The antibody here is modelled against Flowering-promoting factor 1 from rosids, where it covers a patch with two characters. One part is an exposed loop, rich in aromatic and charged residues. The other is the neighbouring face of several strands, which is greasier and mixed with polar groups.

Target sequence: MSGVWTFKNGVMRLVENPQGETSSRKKALVHLPSGEVVSSYSMLEEILTGLGWERYYGRDPDLFQFHKRSSIDLISLPGDFSKFNSVHMYDIVIKNPNIFHVRDT

Starting antibody, heavy then light variable domain: VH: QVQLQQPGADLVRPGVSVKLSCKASGYFSLISTFNWVKQRPGQGLEWIGMIYPYTGTKRLSQKFKDKATLTVDKSSSTAYMQLSSPTSEDSAVYYCARDDPSGGGLAYWGQGTLVTVSA VL: DIVLTQSPASLTVSLGQRATISCRASKSVYRWYANLLEWYQQKPGQPPKLLIYRASYLDSGIPARFSGSGSRTDFTLTINPVEADDVATYYCQQSSSYSETFGGGTKLEIK

Structure prediction before any mutation:
Amino acid sequence: MSGVWTFKNGVMRLVENPQGETSSRKKALVHLPSGEVVSSYSMLEEILTGLGWERYYGRDPDLFQFHKRSSIDLISLPGDFSKFNSVHMYDIVIKNPNIFHVRDT
Amino acid sequence: QVQLQQPGADLVRPGVSVKLSCKASGYFSLISTFNWVKQRPGQGLEWIGMIYPYTGTKRLSQKFKDKATLTVDKSSSTAYMQLSSPTSEDSAVYYCARDDPSGGGLAYWGQGTLVTVSA
Amino acid sequence: DIVLTQSPASLTVSLGQRATISCRASKSVYRWYANLLEWYQQKPGQPPKLLIYRASYLDSGIPARFSGSGSRTDFTLTINPVEADDVATYYCQQSSSYSETFGGGTKLEIK
């Protein structure tokens, strides 16, 4: 894994290595308990809700967000699933140990 | 018990900037925002803007971009709104409010500060 | 800015009757699988009080005689049955854009 974890707007984010070309193949977020690729925000919301995450209806209309009431953790995703990329996927992995895995497709 | 404390009143001379405060006490989520709302006597509510207290990131409505400045002091859990160059049009009650992150609505309100701009 | 038009501006009902207040948005307030529209009650000399969030969810401690419905651009607050304590001005609000807005208010009176 190449990149730097940053903290911005209350969120730890992986900033990918700017080598871009090494990622010509798309990455996928795998839900380890089911073995399935996360293919939609509807699926992701169902999984995260089961892990104790709740939707956060914040004041940034471009973000699709989740929080835990007793934690500072915030998952902040682009509203458009087509913009969901490996930076977001690795953030989900770190915040949910042993639940998700990022792989090449 | 969560509370938002605002001074009850502030008498302001025209053209002299005023800084309104809103102190939060009790538990608030770090991702909850401070919001400011204006209400002139006998009139409706106007959203001024909001600020994320943890990062200082802010947004203002177009109407208030050049009128209001939002800041926050995290160590005292206090939000501030500065009104520049006040005129009689700025005489109003100014509320601060905070959202409940789960619902998204402004669940917590201060009692408001009555600002009166007069000579 | 999204304009929220409330109707009627003023409403008079008898105790025990149903009150219906409309809020129409100039642009859809639906984002991320939710209608980002709230309803508030305000009594004279008091701050607004949250009643309904995300169009139809009752805030904690609000009586079930308050309900909200609608989607995207057309929303309704219903009070049934109306009680004396409900004399107030009611506002809708949207938070679906970078510049949030309130409706103009609907004053509810009893008689």
């Amino acid at each position: 894994m190449s990149g730097v974890w940053t903290f911005k707007n209350g969120v730890m984010r992986l900033v990918e290595n700017p080598q871009g070309e090494t990622s010509s193949r798309k990455k996928a977020l795998v839900h380890l308990p089911s073995g399935e690729v996360v293919s939609s925000y509807s699926m992701l919301e169902e999984i995260l809700t089961g892990l104790g995450w709740e939707r956060y209806y914040g004041r940034d209309p471009d973000l699709f967000q989740f929080h835990k009431r007793s934690s500072i953790d915030l998952i902040s995703l682009p509203g458009d699933f087509s913009k969901f990329n490996s930076v977001h996927m690795y953030d989900i992995v770190i915040k949910n140990p042993n639940i998700f895995h990022v792989r090449d497709t | 018990q969560v509370q938002l404390q605002q001074p009850g009143a502030d008498l302001v001379r025209p053209g002299v900037s005023v800084k309104l405060s809103c102190k939060a006490s009790g538990y608030f989520s770090l991702i909850s925002t401070f919001n400011w709302v204006k209400q002139r006597p006998g009139q409706g509510l106007e959203w001024i803007g909001m600020i994320y207290p943890y990062t200082g990131t802010k947004r203002l409505s177009q109407k208030f971009k050049d009128k209001a400045t939002l800041t926050v002091d995290k160590s005292s859990s206090t939000a501030y709104m500065q009104l520049s160059s006040p005129t009689s049009e700025d005489s109003a009650v100014y509320y601060c409010a905070r959202d409940d992150p789960s619902g998204g609505g402004l669940a917590y309100w201060g009692q408001g500060t009555l600002v009166t701009v007069s000579a | 800015d999204i304009v929220l038009t409330q109707s009627p501006a003023s409403l008079t009902v008898s105790l025990g009757q149903r009150a219906t207040i409309s809020c129409r948005a100039s642009k859809s307030v639906y984002r991320w699988y939710a209608n980002l529209l709230e309803w508030y009650q305000q009594k004279p000399g008091q701050p607004p009080k949250l009643l309904i969030y995300r169009a139809s969810y009752l805030d904690s401690g609000i009586p079930a005689r308050f309900s909200g419905s609608g989607s995207r651009t057309d929303f309704t607050l219903t009070i049934n049955p109306v009680e004396a304590d409900d004399v107030a001005t009611y506002y809708c609000q949207q938070s679906s854009s970078y510049s949030e807005t309130f409706g103009g208010g609907t004053k509810l009176e009893i008689k």

Residues are numbered sequentially along each chain as shown, not by an antibody numbering scheme.

The target loop runs from Arg55 to Asp62. Its centrepiece is Arg59, a positive side chain ringed by the antibody: heavy Thr33, Met50 and Leu106 pack on it, and light Glu100 forms a salt bridge with it. Nearby, light Arg31 pairs with target Asp62, and light Tyr33, Ala34, Leu36 and Arg54 cover target Tyr57 and Phe64. On the strands, heavy Ile31 packs against target His67 and Leu74. Everything reported below, structures and effects alike, is computed from predicted complexes and judged at the binding interface; nothing has been measured.

## Trial 1: heavy D99Y/light R31Y

Heavy Asp99, in CDR-H3, makes only slight contact with target Arg59. Light Arg31, in CDR-L1, packs on target Pro61, hydrogen-bonds to its backbone and forms a salt bridge with target Asp62. Both become tyrosine.

What happens to predicted binding with D99Y/R31Y is that it goes down, and the current lead stays as it was. The model cannot place either tyrosine with confidence. A likely reason is charge: each replacement removes a charged group that sits near an oppositely charged target residue.

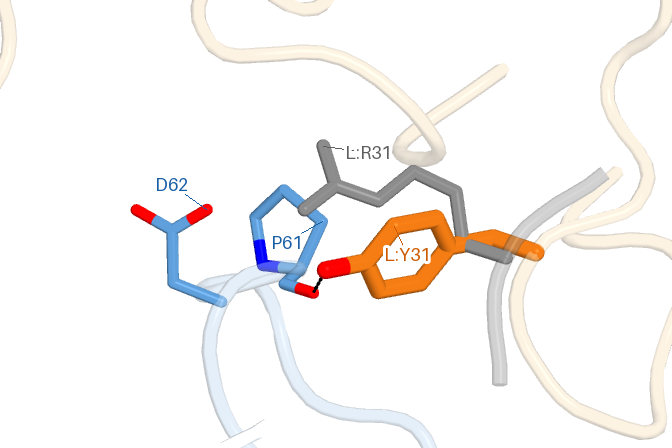
Light R31Y beside target Pro61 and Asp62, with the old side chain in gray, the new one in orange and the target's residues in blue. Each close-up shows one of several predicted models, with close polar atoms joined by dashes; a bond that most other predictions lack is treated as absent in the text.

## Trial 2: heavy S102D/light L36V

Heavy Ser102, in CDR-H3, hydrogen-bonds to target Glu54, His67 and Arg69. Light Leu36, in CDR-L1, packs on target Tyr57. The first replacement adds a negative charge; the second shortens a greasy side chain.

Note on S102D/L36V: predicted binding stays put, so neither replacement is carried forward. Heavy Asp102 gains a salt bridge with target Arg69 and keeps a hydrogen bond to His67, but it also lies close to the like-charged Glu54. These effects may offset each other. Light Val36 has no lasting contact with the target.

## Trial 3: light R54I/light S97D

Light Arg54, in CDR-L2, packs on target Tyr57 and hydrogen-bonds to it. Light Ser97, in CDR-L3, only grazes target Pro61. Here the arginine becomes a greasy isoleucine and the serine a charged aspartate.

What R54I/S97D does, basically, is reduce predicted binding, and the current lead is kept. Neither new side chain settles into a reliable position. Isoleucine cannot replace the hydrogen bond to Tyr57, which plausibly contributes, though the trial does not separate the two replacements.

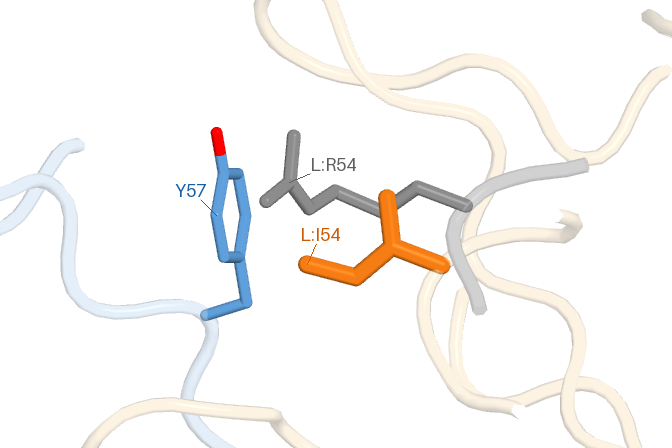
Light R54I against target Tyr57.

## Trial 4: heavy L30I/heavy D99N

Heavy Leu30, in CDR-H1, packs on target Ile72 at the strand edge of the site. Heavy Asp99 lightly touches target Arg59. L30I only changes the shape of a greasy side chain, while D99N keeps a similar size and removes the charge.

The way I see it, L30I/D99N is a predicted loss for binding, and the lead does not change. Both new residues are poorly resolved in the model. Loss of the negative charge near Arg59 is a reasonable suspect, but L30I cannot be cleared.

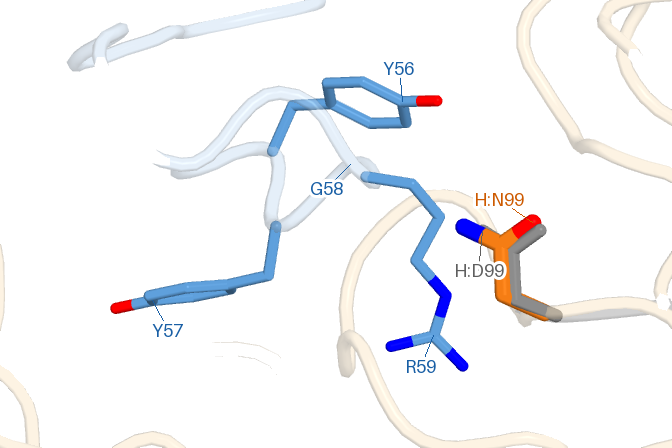
Heavy D99N near target Tyr56, Tyr57, Gly58 and Arg59.

## Trial 5: heavy M50H/light E100D

Heavy Met50, in CDR-H2, packs on target Arg59. Light Glu100, in CDR-L3, packs on the same arginine and forms a salt bridge with it. Histidine brings a polar ring to the first position; aspartate keeps the charge at the second on a shorter side chain.

What happens to predicted binding with M50H/E100D is that it goes down, leaving the current lead in place. The model gives no dependable position for His50 or Asp100. The shorter aspartate may reach Arg59 less well, though both replacements alter contacts with that residue.

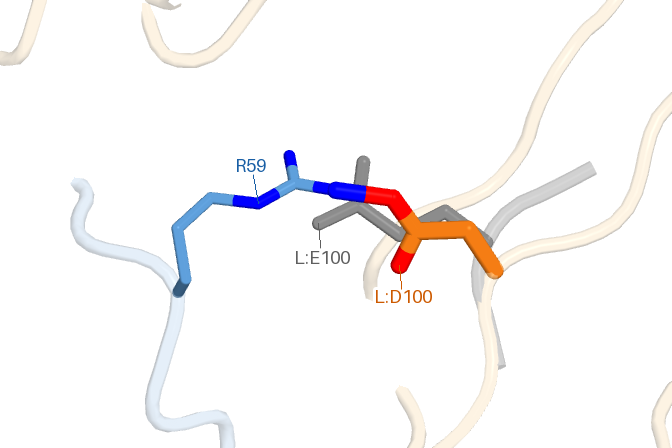
Light E100D facing target Arg59.

## Trial 6: heavy D99N/light Y98L

D99N returns, now with a change in CDR-L3. Heavy Asp99 still has its slight contact with target Arg59. Light Tyr98 packs on target Pro61 and Asp62 and hydrogen-bonds to Asp60 and Asp62; leucine is greasy and cannot form those hydrogen bonds.

Note on D99N/Y98L: predicted binding goes down, and neither replacement is kept. Asn99 and Leu98 are both placed without confidence, so the contacts do not show which one matters more. The loss of charge at heavy position 99 is again a possible factor.

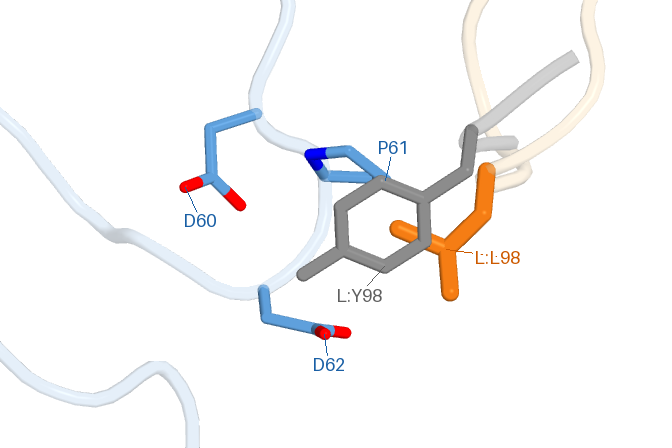
Light Y98L beside target Asp60, Pro61 and Asp62.

## Trial 7: light Y98W/light E100L

Both replacements fall in CDR-L3. Light Tyr98 touches target Asp60, Pro61 and Asp62 as before, and light Glu100 holds its salt bridge with target Arg59. Tryptophan is a larger aromatic; leucine carries no charge.

What Y98W/E100L does, basically, is reduce predicted binding, so the current lead stands. Neither side chain finds a trustworthy pose. Leucine cannot form a salt bridge with Arg59, which probably counts against the pair, while the part played by Trp98 remains unclear.

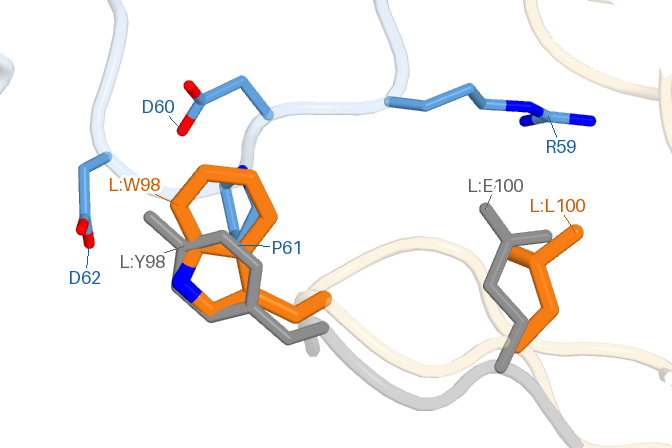
Light Y98W and E100L, laid onto the earlier design's pose, near target Arg59, Asp60, Pro61 and Asp62.

## Trial 8: heavy I31Y/light E100N

Heavy Ile31, in CDR-H1, packs on target Tyr56, His67 and Leu74, and its backbone hydrogen-bonds to Tyr56. Light Glu100 is paired with target Arg59. Tyrosine is larger and more polar than isoleucine, and asparagine is neutral.

The way I see it, I31Y/E100N is a predicted loss for binding, and the lead is unchanged. The positions of both new residues are uncertain. Asparagine lacks the charge needed for the salt bridge with Arg59, a likely cost, but the larger Tyr31 may also contribute.

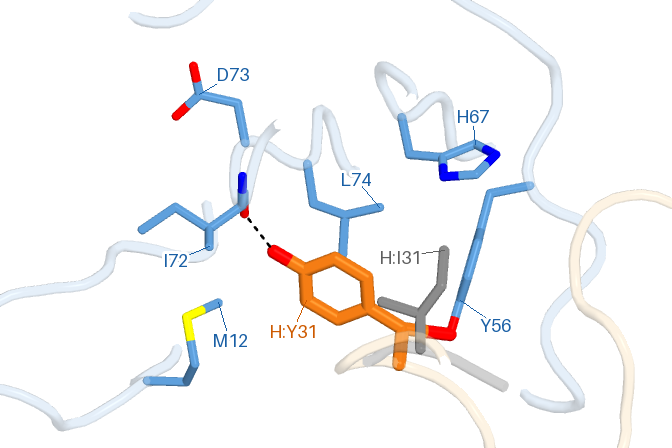
Heavy I31Y near target Met12, Tyr56, His67, Ile72, Asp73 and Leu74.

## Trial 9: heavy N35W/heavy P101V

Heavy Asn35, in CDR-H1, comes only marginally within reach of target Arg59. Heavy Pro101, in CDR-H3, packs on target Tyr56 and shares a backbone-to-backbone hydrogen bond with Tyr57. The replacements are a large aromatic and a small greasy residue.

What happens to predicted binding with N35W/P101V is that it goes down, and the current lead remains. The model commits to no clear pose for either. Tryptophan is much larger than asparagine, so crowding is a possible cause; the effect of Val101 alone cannot be read from this pair.

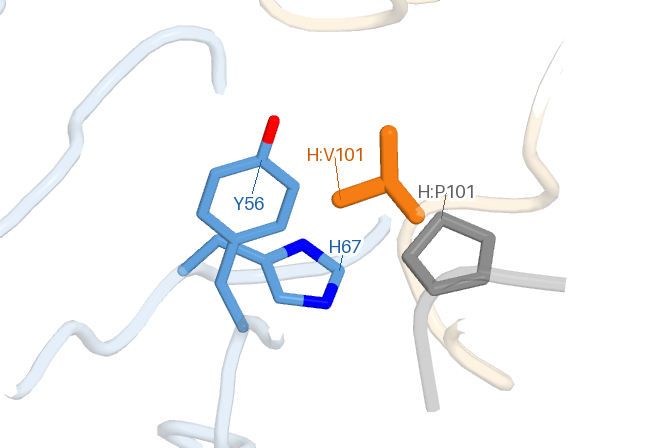
Heavy P101V beside target Tyr56 and His67.

## Trial 10: heavy Y52Q/heavy S102L

Heavy Tyr52, in CDR-H2, hydrogen-bonds to the backbone of target Arg59. Heavy Ser102 has its hydrogen bonds to target Glu54, His67 and Arg69. Glutamine is polar but not aromatic, and leucine is purely greasy.

Note on Y52Q/S102L: predicted binding stays put, and neither replacement is adopted. Gln52 has only a marginal contact with target Tyr56, while Leu102 packs on Glu54 and His67. Heavy Arg59 also loses its hydrogen bond to the backbone of target Arg59. New packing by Leu102 may offset some of the lost polar contacts.

## Trial 11: heavy F28L/heavy P101I

Heavy Phe28, in CDR-H1, has no lasting target contact. Heavy Pro101 packs on target Tyr56 and shares its backbone hydrogen bond with Tyr57. Both positions receive flexible, greasy side chains.

What F28L/P101I does, basically, is boost predicted binding, and both replacements enter the current lead. Ile101 packs on Tyr56 and also His67, although the backbone bond to Tyr57 is gone. Elsewhere, heavy Tyr52 hydrogen-bonds to target Gln65, heavy Tyr54 packs on Leu74, and heavy Asp99 hydrogen-bonds to Tyr56. Some contacts of heavy Ile31, heavy Arg59 and light Trp32 are lost. The wider greasy contact of Ile101 may help; Leu28 still does not touch the target steadily, and its share is unknown.

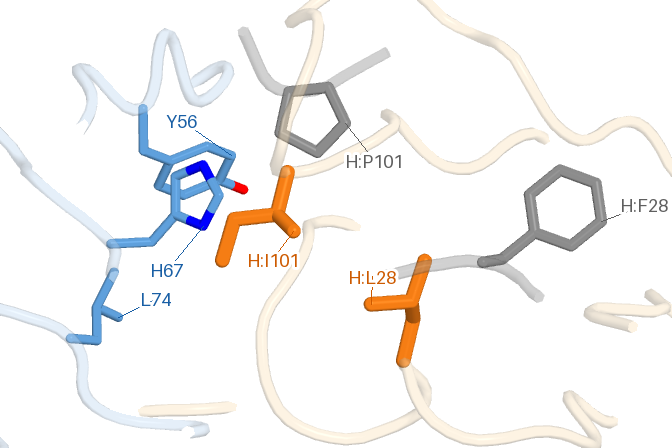
Heavy P101I and F28L, with target Tyr56, His67 and Leu74.

## Trial 12: heavy D99V/heavy G104N

In the current lead, heavy Asp99 hydrogen-bonds to target Tyr56 and packs on Tyr56 and Arg59. Heavy Gly104, also in CDR-H3, makes a backbone hydrogen bond to Arg59. Valine removes charge and polarity at the first position; asparagine adds a side chain at the second.

The way I see it, D99V/G104N is a large predicted loss for binding, so the lead is retained. Neither replacement is confidently positioned. Valine can supply neither the negative charge near Arg59 nor the hydrogen bond to Tyr56, a likely part of the loss, but Asn104 may share the blame.

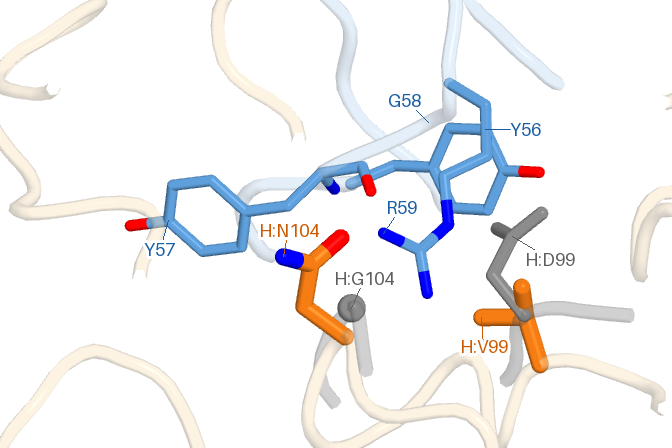
Heavy D99V and G104N near target Tyr56, Tyr57, Gly58 and Arg59.

## Trial 13: light S95A/light Y98G

Light Ser95, in CDR-L3, has little contact with target Arg59. Light Tyr98 packs on target Pro61 and Asp62 and hydrogen-bonds to Asp62. Both positions are trimmed, the second down to glycine.

What happens to predicted binding with S95A/Y98G is that it goes up, and both replacements join the current lead. Ala95 and Gly98 make only faint contact with the target. Heavy Arg59 now packs on Pro61, while heavy Met50 no longer packs on target Arg59. The smaller side chains may leave room for heavy Arg59, although the contacts alone do not fully explain the gain.

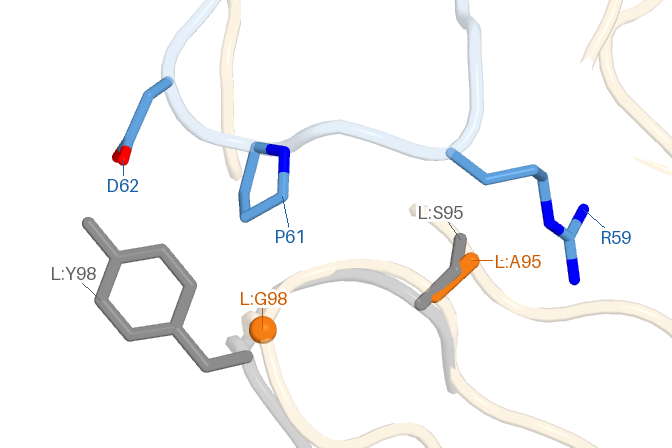
Light Y98G and S95A near target Arg59, Pro61 and Asp62.

## Trial 14: heavy T33V/heavy Y52H

Heavy Thr33 packs on target Arg59. Heavy Tyr52 now packs on target Leu63 and hydrogen-bonds to Gln65. Valine is similar in size to threonine but nonpolar, and histidine is a smaller ring than tyrosine.

Note on T33V/Y52H: predicted binding goes down, and the current lead holds. Val33 still packs on Arg59, but His52 loses both former contacts and only skims Met12. Heavy Leu30 and Ile31 gain packing on Phe7 and Tyr56, while heavy Tyr27 and Tyr54 lose theirs on Ile72 and Leu74. The smaller ring at position 52 may cover the strands less well.

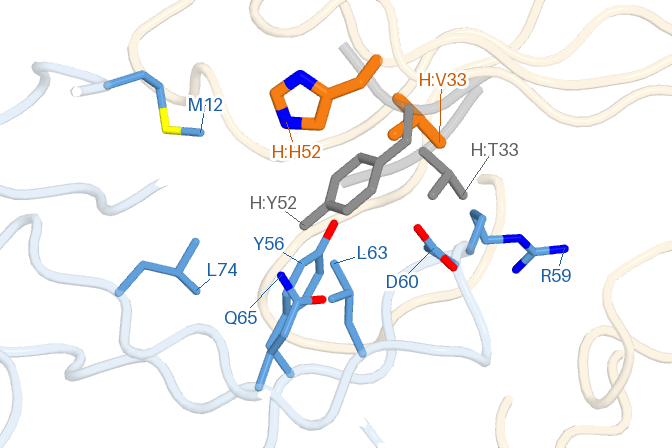
Heavy Y52H and T33V among target Met12, Tyr56, Arg59, Asp60, Leu63, Gln65 and Leu74.

## Trial 15: light W32N/light A34V

Light Trp32, in CDR-L1, packs on target Phe64 and Gly79 and hydrogen-bonds to the backbone of Pro61; its own backbone hydrogen-bonds to Arg55. Light Ala34 packs on target Tyr57. The replacements are a small polar residue and a slightly larger greasy one.

What W32N/A34V does, basically, is leave predicted binding as it was, so neither is carried forward. Asn32 keeps the backbone bond to Arg55 but not the tryptophan's other contacts. Val34 still packs on Tyr57, and light Gln93 loses a hydrogen bond to Arg59. The preserved contacts may be enough to hold the interface steady.

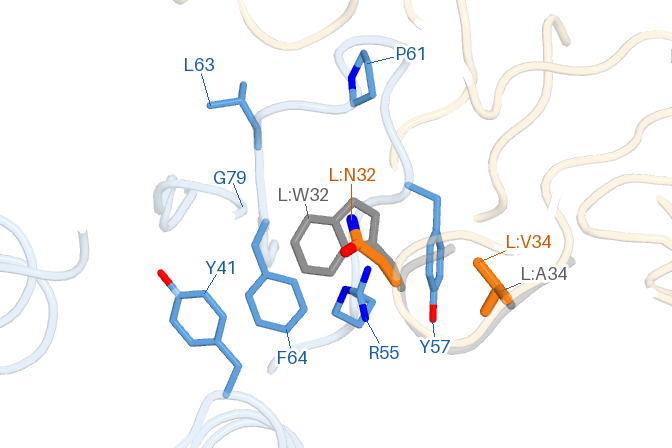
Light W32N and A34V near target Tyr41, Arg55, Tyr57, Pro61, Leu63, Phe64 and Gly79.

## Trial 16: light W32I/light A95W

Light Trp32 has the same contacts as before, and light Ala95 lies at the margin of target Arg59. This time the tryptophan becomes isoleucine, while the alanine becomes a bulky tryptophan.

The way I see it, W32I/A95W is a predicted non-event for binding, and the lead is unchanged. Ile32 keeps the backbone bond to Arg55 and packs on Pro61. Trp95 packs on Tyr57, Arg59, Asp60 and Pro61, and light Arg31 regains a salt bridge with Asp62. Against this, heavy Tyr27, Ile31 and Thr33 lose packing on Ile72, Leu74 and Arg59. Gains on one side may be paid for on the other.

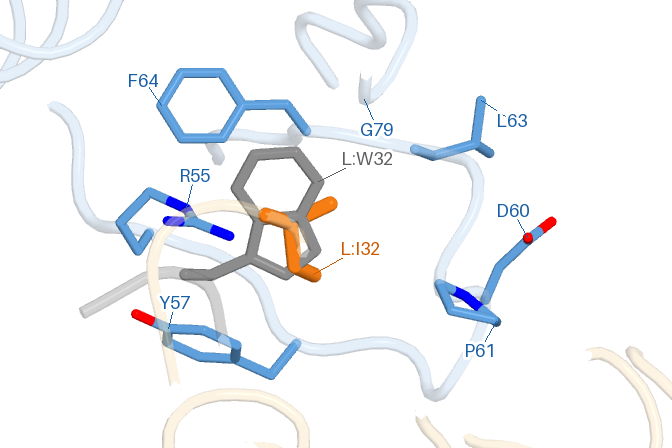
Light W32I near target Arg55, Tyr57, Asp60, Pro61, Leu63, Phe64 and Gly79.

## Trial 17: heavy G103S/light W32N

Heavy Gly103, in CDR-H3, is barely in contact with target Tyr57. Light Trp32 retains its contacts with Arg55, Pro61, Phe64 and Gly79. Serine adds a small polar side chain, and W32N returns with this new partner.

What happens to predicted binding with G103S/W32N is that it goes up, and both replacements enter the current lead. Asn32 keeps the backbone bond to Arg55 and packs on Phe64; Ser103 has no steady target contact. The contacts do not explain the gain, and it cannot be assigned to either replacement alone.

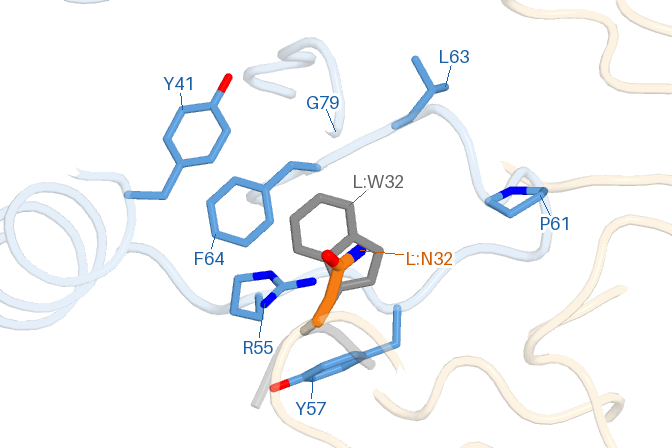
Light W32N near target Tyr41, Arg55, Tyr57, Pro61, Leu63, Phe64 and Gly79.

## Trial 18: heavy I31L/light S96A

Heavy Ile31 now has only slight contact with target Tyr56, and light Ser96, in CDR-L3, is similarly peripheral to Pro61. Leucine has the same size and greasy character as isoleucine but a different shape; alanine removes a hydroxyl.

Note on I31L/S96A: predicted binding goes down by a large margin, and neither replacement is kept. Yet Leu31 gains a backbone hydrogen bond to Tyr56 and packs on Leu74, while Ala96 stays peripheral. The listed contacts therefore do not account for the loss.

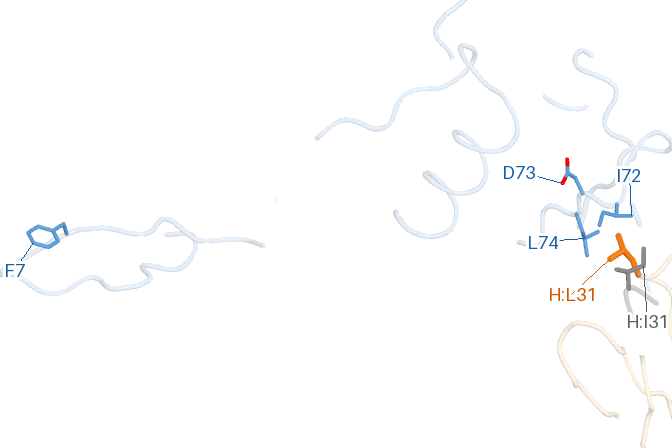
Heavy I31L near target Phe7, Ile72, Asp73 and Leu74.

## The resulting design

The best design overall is the lead from Trial 17. It carries heavy F28L, P101I and G103S with light W32N, S95A and Y98G. Its predicted binding is far better than that of the starting antibody, and its modelled interface is held with moderate confidence.

Final antibody, heavy then light variable domain: VH: QVQLQQPGADLVRPGVSVKLSCKASGYLSLISTFNWVKQRPGQGLEWIGMIYPYTGTKRLSQKFKDKATLTVDKSSSTAYMQLSSPTSEDSAVYYCARDDISSGGLAYWGQGTLVTVSA VL: DIVLTQSPASLTVSLGQRATISCRASKSVYRNYANLLEWYQQKPGQPPKLLIYRASYLDSGIPARFSGSGSRTDFTLTINPVEADDVATYYCQQASSGSETFGGGTKLEIK

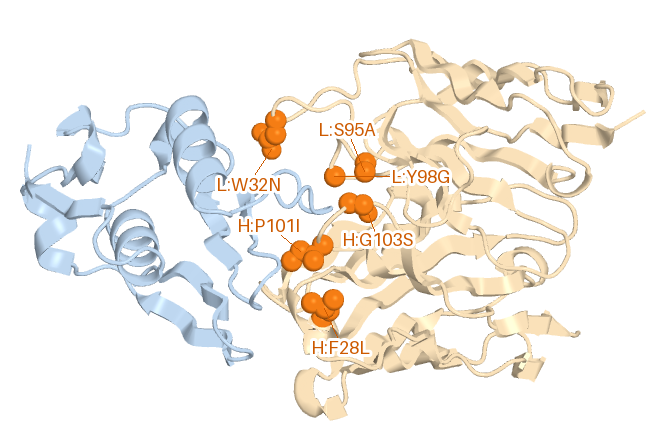
The whole final complex, with the target in pale blue, the antibody in pale orange and the side chains that differ from the start as orange spheres.

## What this target wants from a binder

The predictions favor building around target Arg59. Negative charge suits its surroundings: heavy Asp99 and light Glu100 are retained, and every replacement tried at either position accompanies a predicted loss. Even the shorter aspartate at light 100 fares poorly. Each came with a partner, however, so this is a consistent pattern, not isolated proof. In the final model, light Glu38 also forms a salt bridge with Arg59, while heavy Arg59 pairs with target Asp60 and Asp62.

Around Tyr56 and His67, a greasy side chain at heavy 101 looks useful. Isoleucine appears in a gain, whereas valine was tested only beside the bulky N35W, in a loss. Heavy Tyr52 and Tyr54 cover Leu63, Gln65 and Leu74 on the strands; histidine at 52 accompanies a loss, although glutamine was neutral in the earlier lead. Heavy Ile31 is best left alone for now, since both tyrosine and leucine there appear in losing pairs.

The light chain needs less bulk than its starting contacts suggest. Position 32 accepts asparagine or isoleucine without a predicted penalty, and position 98 accepts glycine in a gaining pair, while leucine and tryptophan there appear in losing ones. Light Ala34 and Arg54 still pack on Tyr57, and small residues serve well at 95. Heavy 102 tolerates both charge and grease.

What to avoid, then, is stripping negative charge from around Arg59, or judging a replacement by its contacts alone: some gains here gave contacts up, and one large loss added them.